Review of a nanobody design against a group 1 truncated hemoglobin

The target was a group 1 truncated hemoglobin, a compact member of the heme-binding globin family. The site was a mostly helical surface that included a short stretch of loop.

Target sequence: MKCFTYTQKLVVALLVMISLSACQSAPQSLYQRVGEQAGLERLVDAFINQIGQDDVVFHYFKQTNVSHFRTGFVSHLCDVLDGPCQYDGDSMVQIHTGMNINEHDFNHVVDLLIAAMDEVGIAHPVQNQILAKLAPMRSEIIKI

Starting nanobody sequence: EVQLVESGGGLVQAGGSLRLSCVASGIISSTGARAWYRQPPGNERDWVATIREGFITYADSVKGRFTVSRDNAKNTLYLQMNSLEPEDTATYYCWDNSAKIWGQGTLVTVSS

Predicted starting complex, target first:
């Protein structure tokens, strides 16, 4: 009966090997895939440049402290994309209350973020995952 | 017809400074964005800095070393470049976003 026991041990060993290989394939965080802190800073700088050169939404940012916005948005993205950051700034509701951002202008800002992601060379599948992480905040920004 | 003309480029040693100017001829928006770009030899044109009224932003590679400013009375855009590095060697271009025009460029060479 050793043949049956040997076959059982081979199957268990093969299953363990398959399980170990699957565990070794753990995906990188989005933070890592965009180039960590330095990658986020490049993305946010490109996004801020897109805003500065845009005539549709620039008025929302005209009085913005750019350095403060940059630091806050980098920290926010780091947190949302599973980086090693804790965003401790104001909530999306607190920031956007009274701005009267409509749906068209929100969608336009998203287009500027996409253009910034293209500019810094983030692959489109990664861009879509970033946008999915940010999507829940739409209702905290529009028409408040 | 609107044209942008850059000047102030030249040869400078690492750690040195240069001030670039970009003069606009003709009627140009005072509320539109104006920017500096640069093209290193054999490379694509890279964004450096943008100014629009009081809204100013820089590429990460030049923060703290470069300062963009604008004199609307003279129709002139400036780039003060300090602590220059060999990696700053490029042709520097002025861009006006309202008119969608480029200047001809001015060469900056930083030797070590």
């Amino acid at each position: 009966m050793k043949c049956f026991t040997y076959t059982q041990k081979l199957v268990v060993a093969l299953l363990v090997m398959i399980s170990l290989s699957a565990c070794q394939s753990a995906p990188q965080s989005l933070y890592q895939r965009v180039g960590e802190q330095a990658g986020l800073e490049r993305l946010v700088d490109a996004f801020i440049n897109q805003i500065g050169q845009d005539d549709v939404v620039f008025h929302y940012f005209k009085q913005t402290n750019v350095s403060h916005f940059r630091t806050g948005f980098v920290s926010h993205l780091c947190d949302v994309l599973d980086g090693p950051c804790q965003y401790d700034g104001d909530s999306m509701v607190q920031i956007h209350t009274g701005m009267n951002i409509n749906e068209h202008d929100f969608n336009h800002v998203v287009d500027l973020l996409i253009a910034a992601m293209d500019e810094v060379g983030i692959a489109h599948p990664v861009q879509n995952q970033i946008l999915a992480k940010l999507a829940p905040m739409r209702s905290e920004i529009i028409k408040i | 017809e609107v044209q942008l003309v850059e000047s102030g480029g030249g040869l400078v040693q690492a750690g040195g400074s240069l001030r670039l100017s970009c003069v606009a001829s003709g009627i140009i928006s005072s509320t539109g964005a104006r920017a500096w770009y640069r093209q290193p030899p054999g490379n694509e044109r890279d964004w450096v800095a943008t100014i629009r009224e009081g809204f100013i932003t820089y590429a990460d590679s030049v923060k703290g070393r470069f300062t963009v400013s604008r004199d609307n009375a003279k129709n002139t855009l400036y780039l003060q470049m300090n602590s220059l590095e060999p990696e700053d060697t490029a042709t520097y271009y002025c861009w006006d976003n309202s008119a969608k025009i480029w200047g001809q460029g001015t060469l900056v060479t930083v030797s070590s």

Residues are numbered sequentially along each chain, not by an antibody scheme. All structures and effects described here were predicted by computation, and none was verified by measurement.

In the starting model, the target's Q53 was surrounded by the binder's A33, Y37, W95 and N97, while the target's N49 formed hydrogen bonds with the binder's W47 and T50. In CDR2, R52 and E53 made salt bridges with the target's D55 and K62, respectively, and F55 and T57 lay against a hydrophobic patch around the target's I48. The binder's framework residues D60 and K63 sat near the target's charged E41, D45 and R70. Each mutant was made from, and compared with, the working design, meaning the best binder up to that point.

Predicted binding deteriorated after T57L in CDR2. Threonine had rested on the target's I48, and leucine reached D45 and N49 as well. Elsewhere, however, the binder's Y37 lost its hydrogen bond to the target's Q53, and its W47 lost contact with the target's D45. Leucine may have fitted only by shifting the neighbouring framework, and it was not kept.

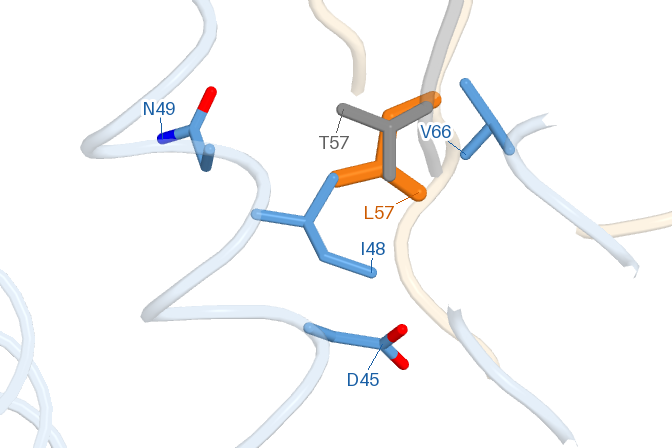
T57L beside target residues D45, I48, N49 and V66, with the old side chain in gray, the new one in orange and the target's residues in blue. Throughout, dashed lines are the polar contacts of just the one model drawn; only those that persist from model to model count as bonds in the text.

In mutant Y58D, also in CDR2, predicted binding was enhanced. Both tyrosine and aspartate only grazed the target's D45, so direct contacts did not explain the gain, particularly as the substitution put one acid near another. Y58D entered the working design.

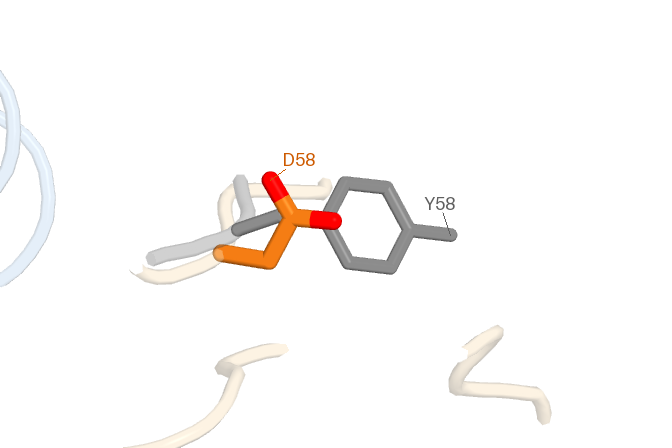
Y58D, with no target residue close enough to be drawn.

The A35M variant in CDR1, modelled with the target, was seemingly a much weaker binder. Alanine had scarcely reached the target's Q53, and methionine added only a glancing contact with N49. The binder's F55 gained contact with the target's I51, but Y37 and T50, both hydrogen-bonded to the target's Q53 in the working design, lost those bonds, and W47 parted from the target's D45. The longer side chain probably crowded its neighbours, and alanine stayed.

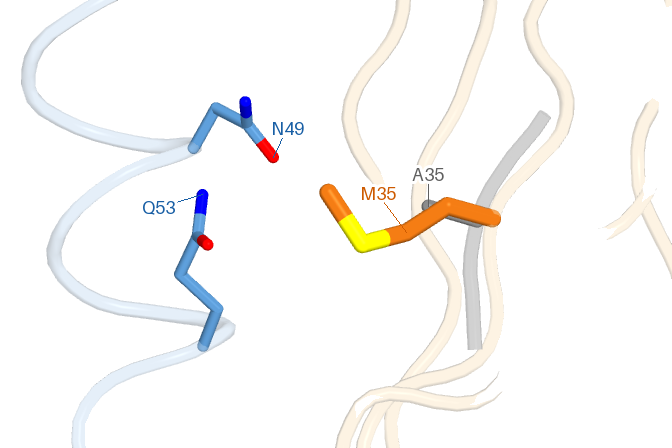
A35M with target residues N49 and Q53.

What F55K did to predicted binding was weaken it sharply. This CDR2 phenylalanine had covered the target's I48, G52, F58 and V66, whereas the lysine mutant could not be placed reliably on the target. A flexible, charged side chain was presumably a poor replacement for a ring on so nonpolar a patch.

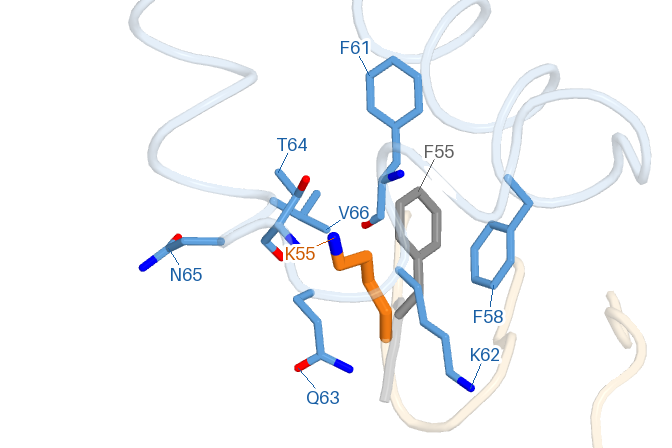
F55K laid onto the earlier design's pose, with target residues including F58, F61, K62 and V66.

The computed outcome of N97Y in CDR3 was a strongly destabilized complex. Asparagine had lain against the target's Q53 and hydrogen-bonded to its backbone. With tyrosine, no dependable binding arrangement emerged. The ring may have been too large for a place where a short amide approached the target's main chain.

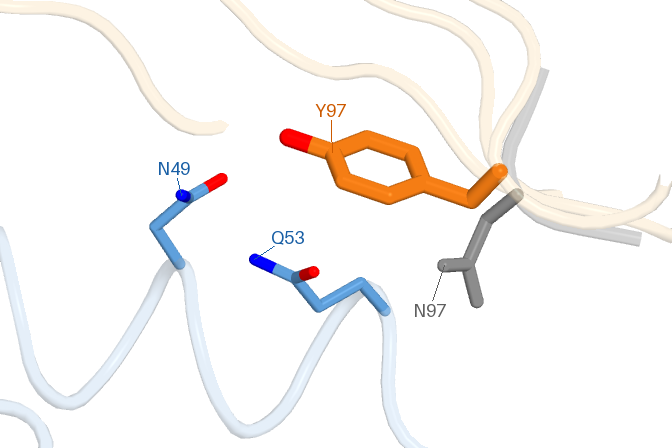
N97Y with target residues N49 and Q53.

Under T57R, the interface was expected to become much weaker. In the working design, threonine touched the target's I48 and N49, but the arginine mutant's position was too uncertain to assign contacts. A long, positive side chain probably suited neither the available space nor the nonpolar surface of I48.

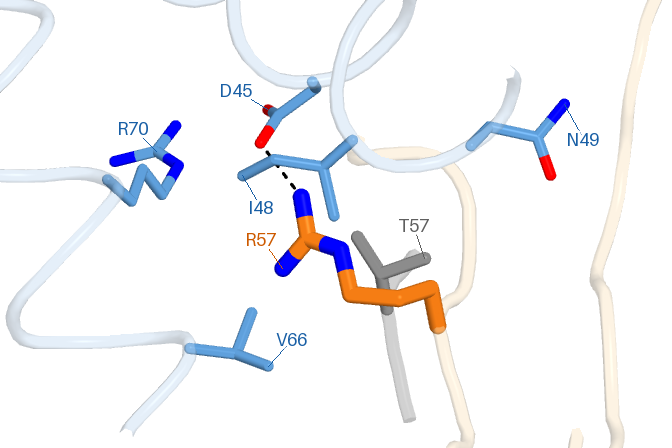
T57R with target residues D45, I48, N49, V66 and R70.

Modelled binding deteriorated greatly after F55M. Methionine kept the position hydrophobic, yet the ring's contacts with the target's I48, G52, F58 and V66 gave way to a poorly defined complex. Together with the lysine result, this suggested that the patch needed the broad, rigid face of phenylalanine as well as its nonpolar character.

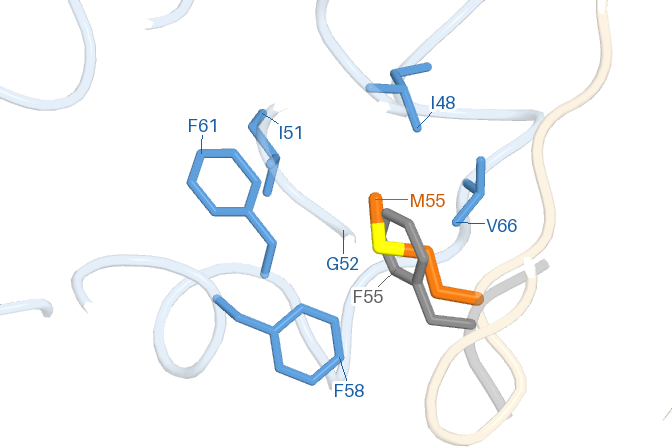
F55M with target residues I48, I51, G52, F58, F61 and V66.

In mutant D58T, predicted binding was diminished. Threonine, like aspartate, made only marginal contact with the target's D45, but the binder's T50 lost its hydrogen bond to the target's Q53. Aspartate may have helped indirectly, by influencing how CDR2 sat, and it was retained.

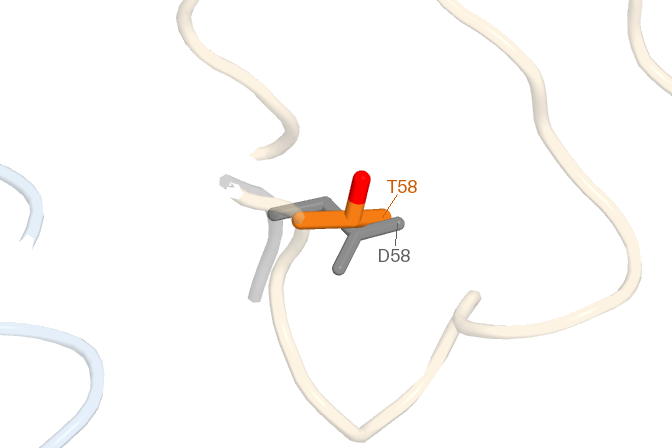
D58T, with no target residue near enough to be shown.

The modelled D58F variant was seemingly a weaker binder. The new ring only brushed the target's D45, as aspartate had, and no other contact changed to account for the loss. The result did agree with the earlier preference for aspartate over tyrosine, another aromatic residue.

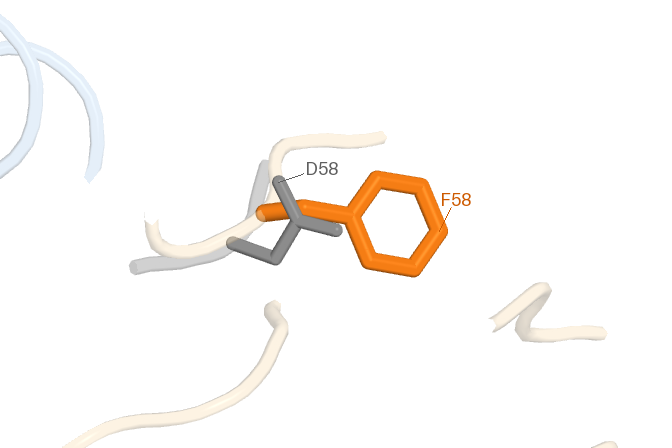
D58F, with no target residue within drawing distance.

What T50N in CDR2 did was weaken predicted binding severely. Threonine had linked the target's N49 and Q53 through hydrogen bonds, and the asparagine mutant had no trustworthy placement. Asparagine can also donate and accept hydrogen bonds, so the position likely depended on the particular reach and shape of threonine.

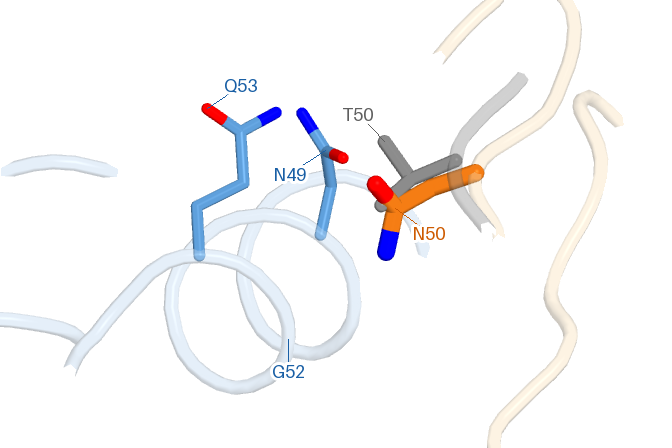
T50N with target residues N49, G52 and Q53.

The outcome of N97R was a large predicted destabilization of the complex. Arginine preserved both the contact with the target's Q53 and the hydrogen bond to its backbone, so the contacts left the loss unexplained. As with tyrosine, a larger side chain may have been costly to accommodate here.

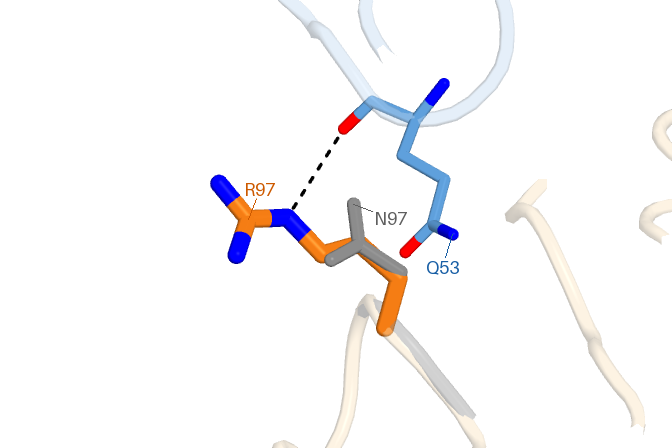
N97R with target residue Q53.

Under T57V, the interface was predicted to become stronger. Valine kept threonine's contacts with the target's I48 and N49 and added one with D45. The two side chains have nearly the same shape, with a methyl in valine replacing the hydroxyl. That probably improved the match to I48 without the disturbance seen with leucine. T57V joined Y58D in the working design.

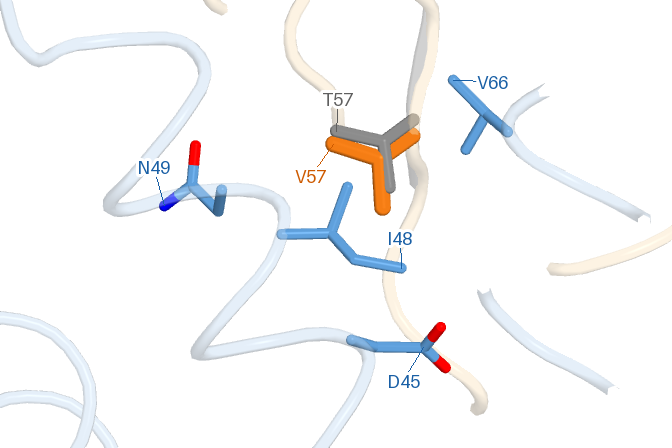
T57V with target residues D45, I48, N49 and V66.

Computed binding deteriorated steeply after R52Y in CDR2. Arginine had formed a salt bridge with the target's D55, hydrogen-bonded to the backbone of its G52 and D54, and leaned on its F58. The tyrosine mutant could not be positioned with any certainty. A neutral ring was unlikely to replace a group that supplied both positive charge and several hydrogen-bond donors to this acidic loop.

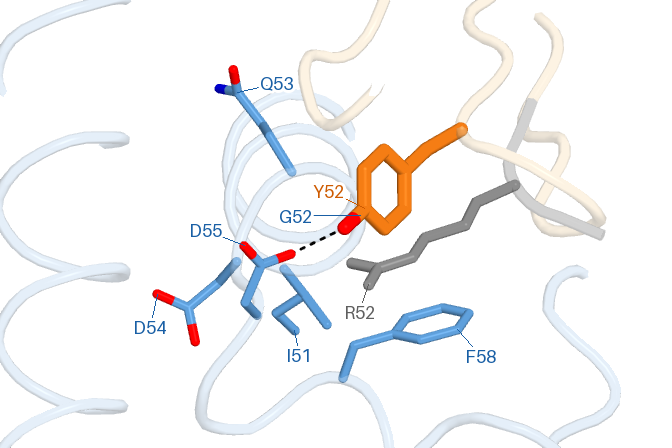
R52Y with target residues I51, G52, Q53, D54, D55 and F58.

In mutant A35K, predicted binding was greatly diminished. Alanine had sat at the fringe of the target's Q53, and lysine yielded no reliable complex. Since methionine had also fared badly, lack of room was the simplest inference, with burial of a charge a possible further cost.

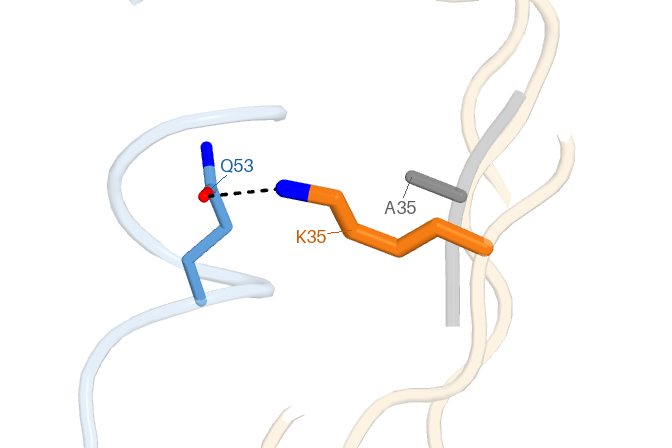
A35K with target residue Q53.

The V57I variant, modelled in the complex, was seemingly no different as a binder. Isoleucine retained contact with the target's D45, I48 and N49 and extended to V66, without clear benefit. Like valine and threonine, and unlike leucine, it branches at the beta carbon, which may be why it was tolerated. The working design kept valine.

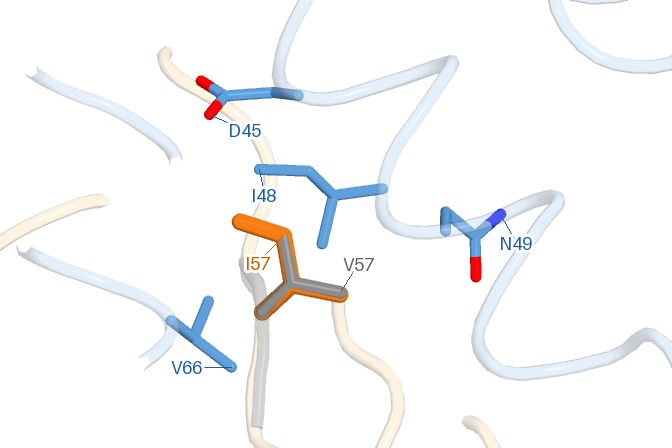
V57I with target residues D45, I48, N49 and V66.

What I56Q in CDR2 did to modelled binding was weaken it. Neither side chain did more than skim the target's V66, and the only new contact was between the binder's D60 and the target's R42. These contacts offered no clear reason for the loss, although isoleucine may have helped to hold the strand carrying the binder's F55 and V57 in shape.

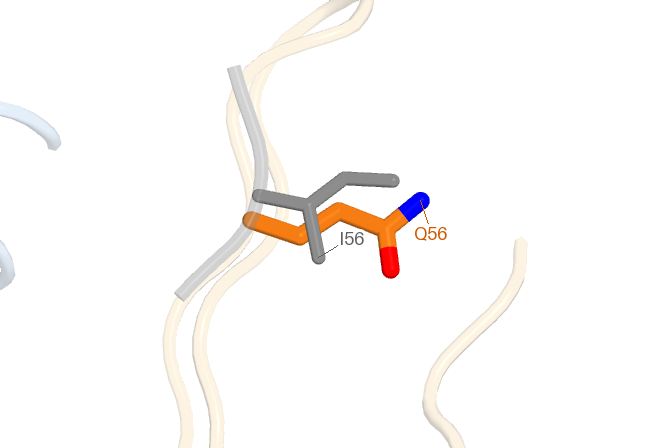
I56Q, with no target residue close enough to appear.

The predicted outcome of T50Y was a severely destabilized complex. Where threonine had hydrogen-bonded to the target's N49 and Q53, tyrosine left the binding arrangement unresolved. Its hydroxyl sits at the far end of a bulky ring, so this result, like that for asparagine, pointed to a need for a small side chain with a polar group close to the backbone.

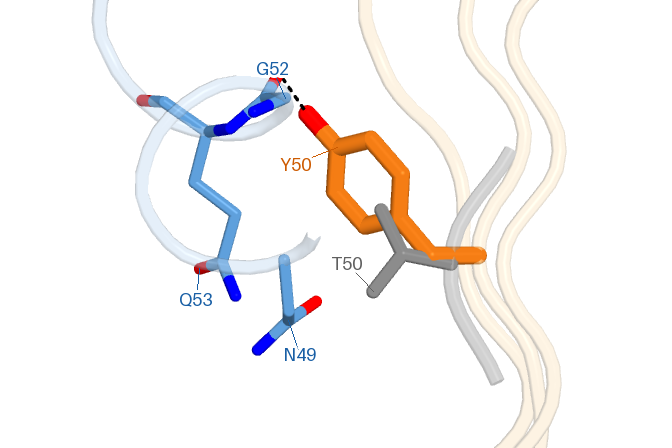
T50Y with target residues N49, G52 and Q53.

Under V57F, the interface was expected to become far weaker. The ring kept valine's contact with the target's I48 but left D45 and N49 for G52, F58, F61 and V66, largely the patch already covered by the binder's F55. In turn, F55 lost the target's I48 and G52 and met K62. The binder's T50 also lost its hydrogen bond to the target's Q53. A new hydrogen bond from the binder's Y37 to the target's N49, and contact between the binder's D60 and the target's R70, did not compensate. The two binder rings appeared to compete for one surface, and valine stayed.

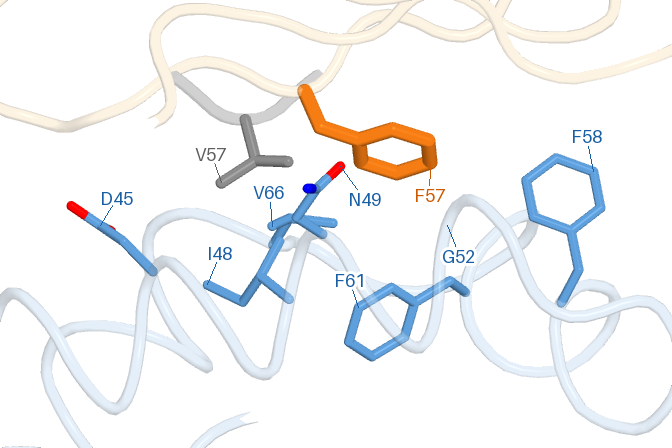
V57F with target residues D45, I48, N49, G52, F58, F61 and V66.

The best design overall carried Y58D and T57V. It was predicted to bind far better than the starting nanobody, although confidence in its modelled interface was only moderate.

Final nanobody sequence: EVQLVESGGGLVQAGGSLRLSCVASGIISSTGARAWYRQPPGNERDWVATIREGFIVDADSVKGRFTVSRDNAKNTLYLQMNSLEPEDTATYYCWDNSAKIWGQGTLVTVSS

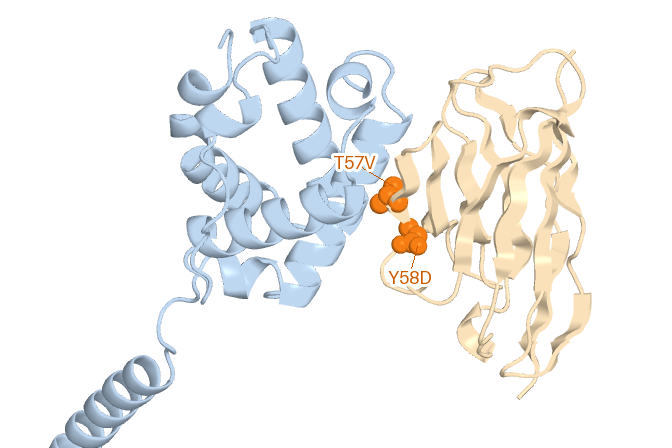
The whole final complex, with the target in pale blue, the binder in pale orange and the side chains changed by Y58D and T57V as orange spheres.

The predictions favored a binder that relied heavily on CDR2, with a phenylalanine at 55 over the target's hydrophobic patch, an arginine at 52 against its acidic loop, and a threonine at 50 between its N49 and Q53. Binder position 57 did best with a beta-branched hydrophobic side chain, either valine or isoleucine. Aspartate was preferred at binder position 58 and isoleucine at 56, though neither made much contact. Around the target's Q53, the models favored keeping the binder's small A35 and short, polar N97. The binder's A33, Y37, W47, E53, K63 and W95 also contacted the target but were never varied, nor was D60, which remained close to the like charges of the target's E41 and D45.

The predictions argued against long side chains at binder positions 35 and 97, asparagine or tyrosine at 50, loss of the arginine at 52 or the ring at 55, and leucine, arginine or phenylalanine at 57. Reaching more of the target did not in itself improve predicted binding. The models favored a close fit that left the binder's F55 on its patch and the hydrogen bonds to the target's N49 and Q53 intact.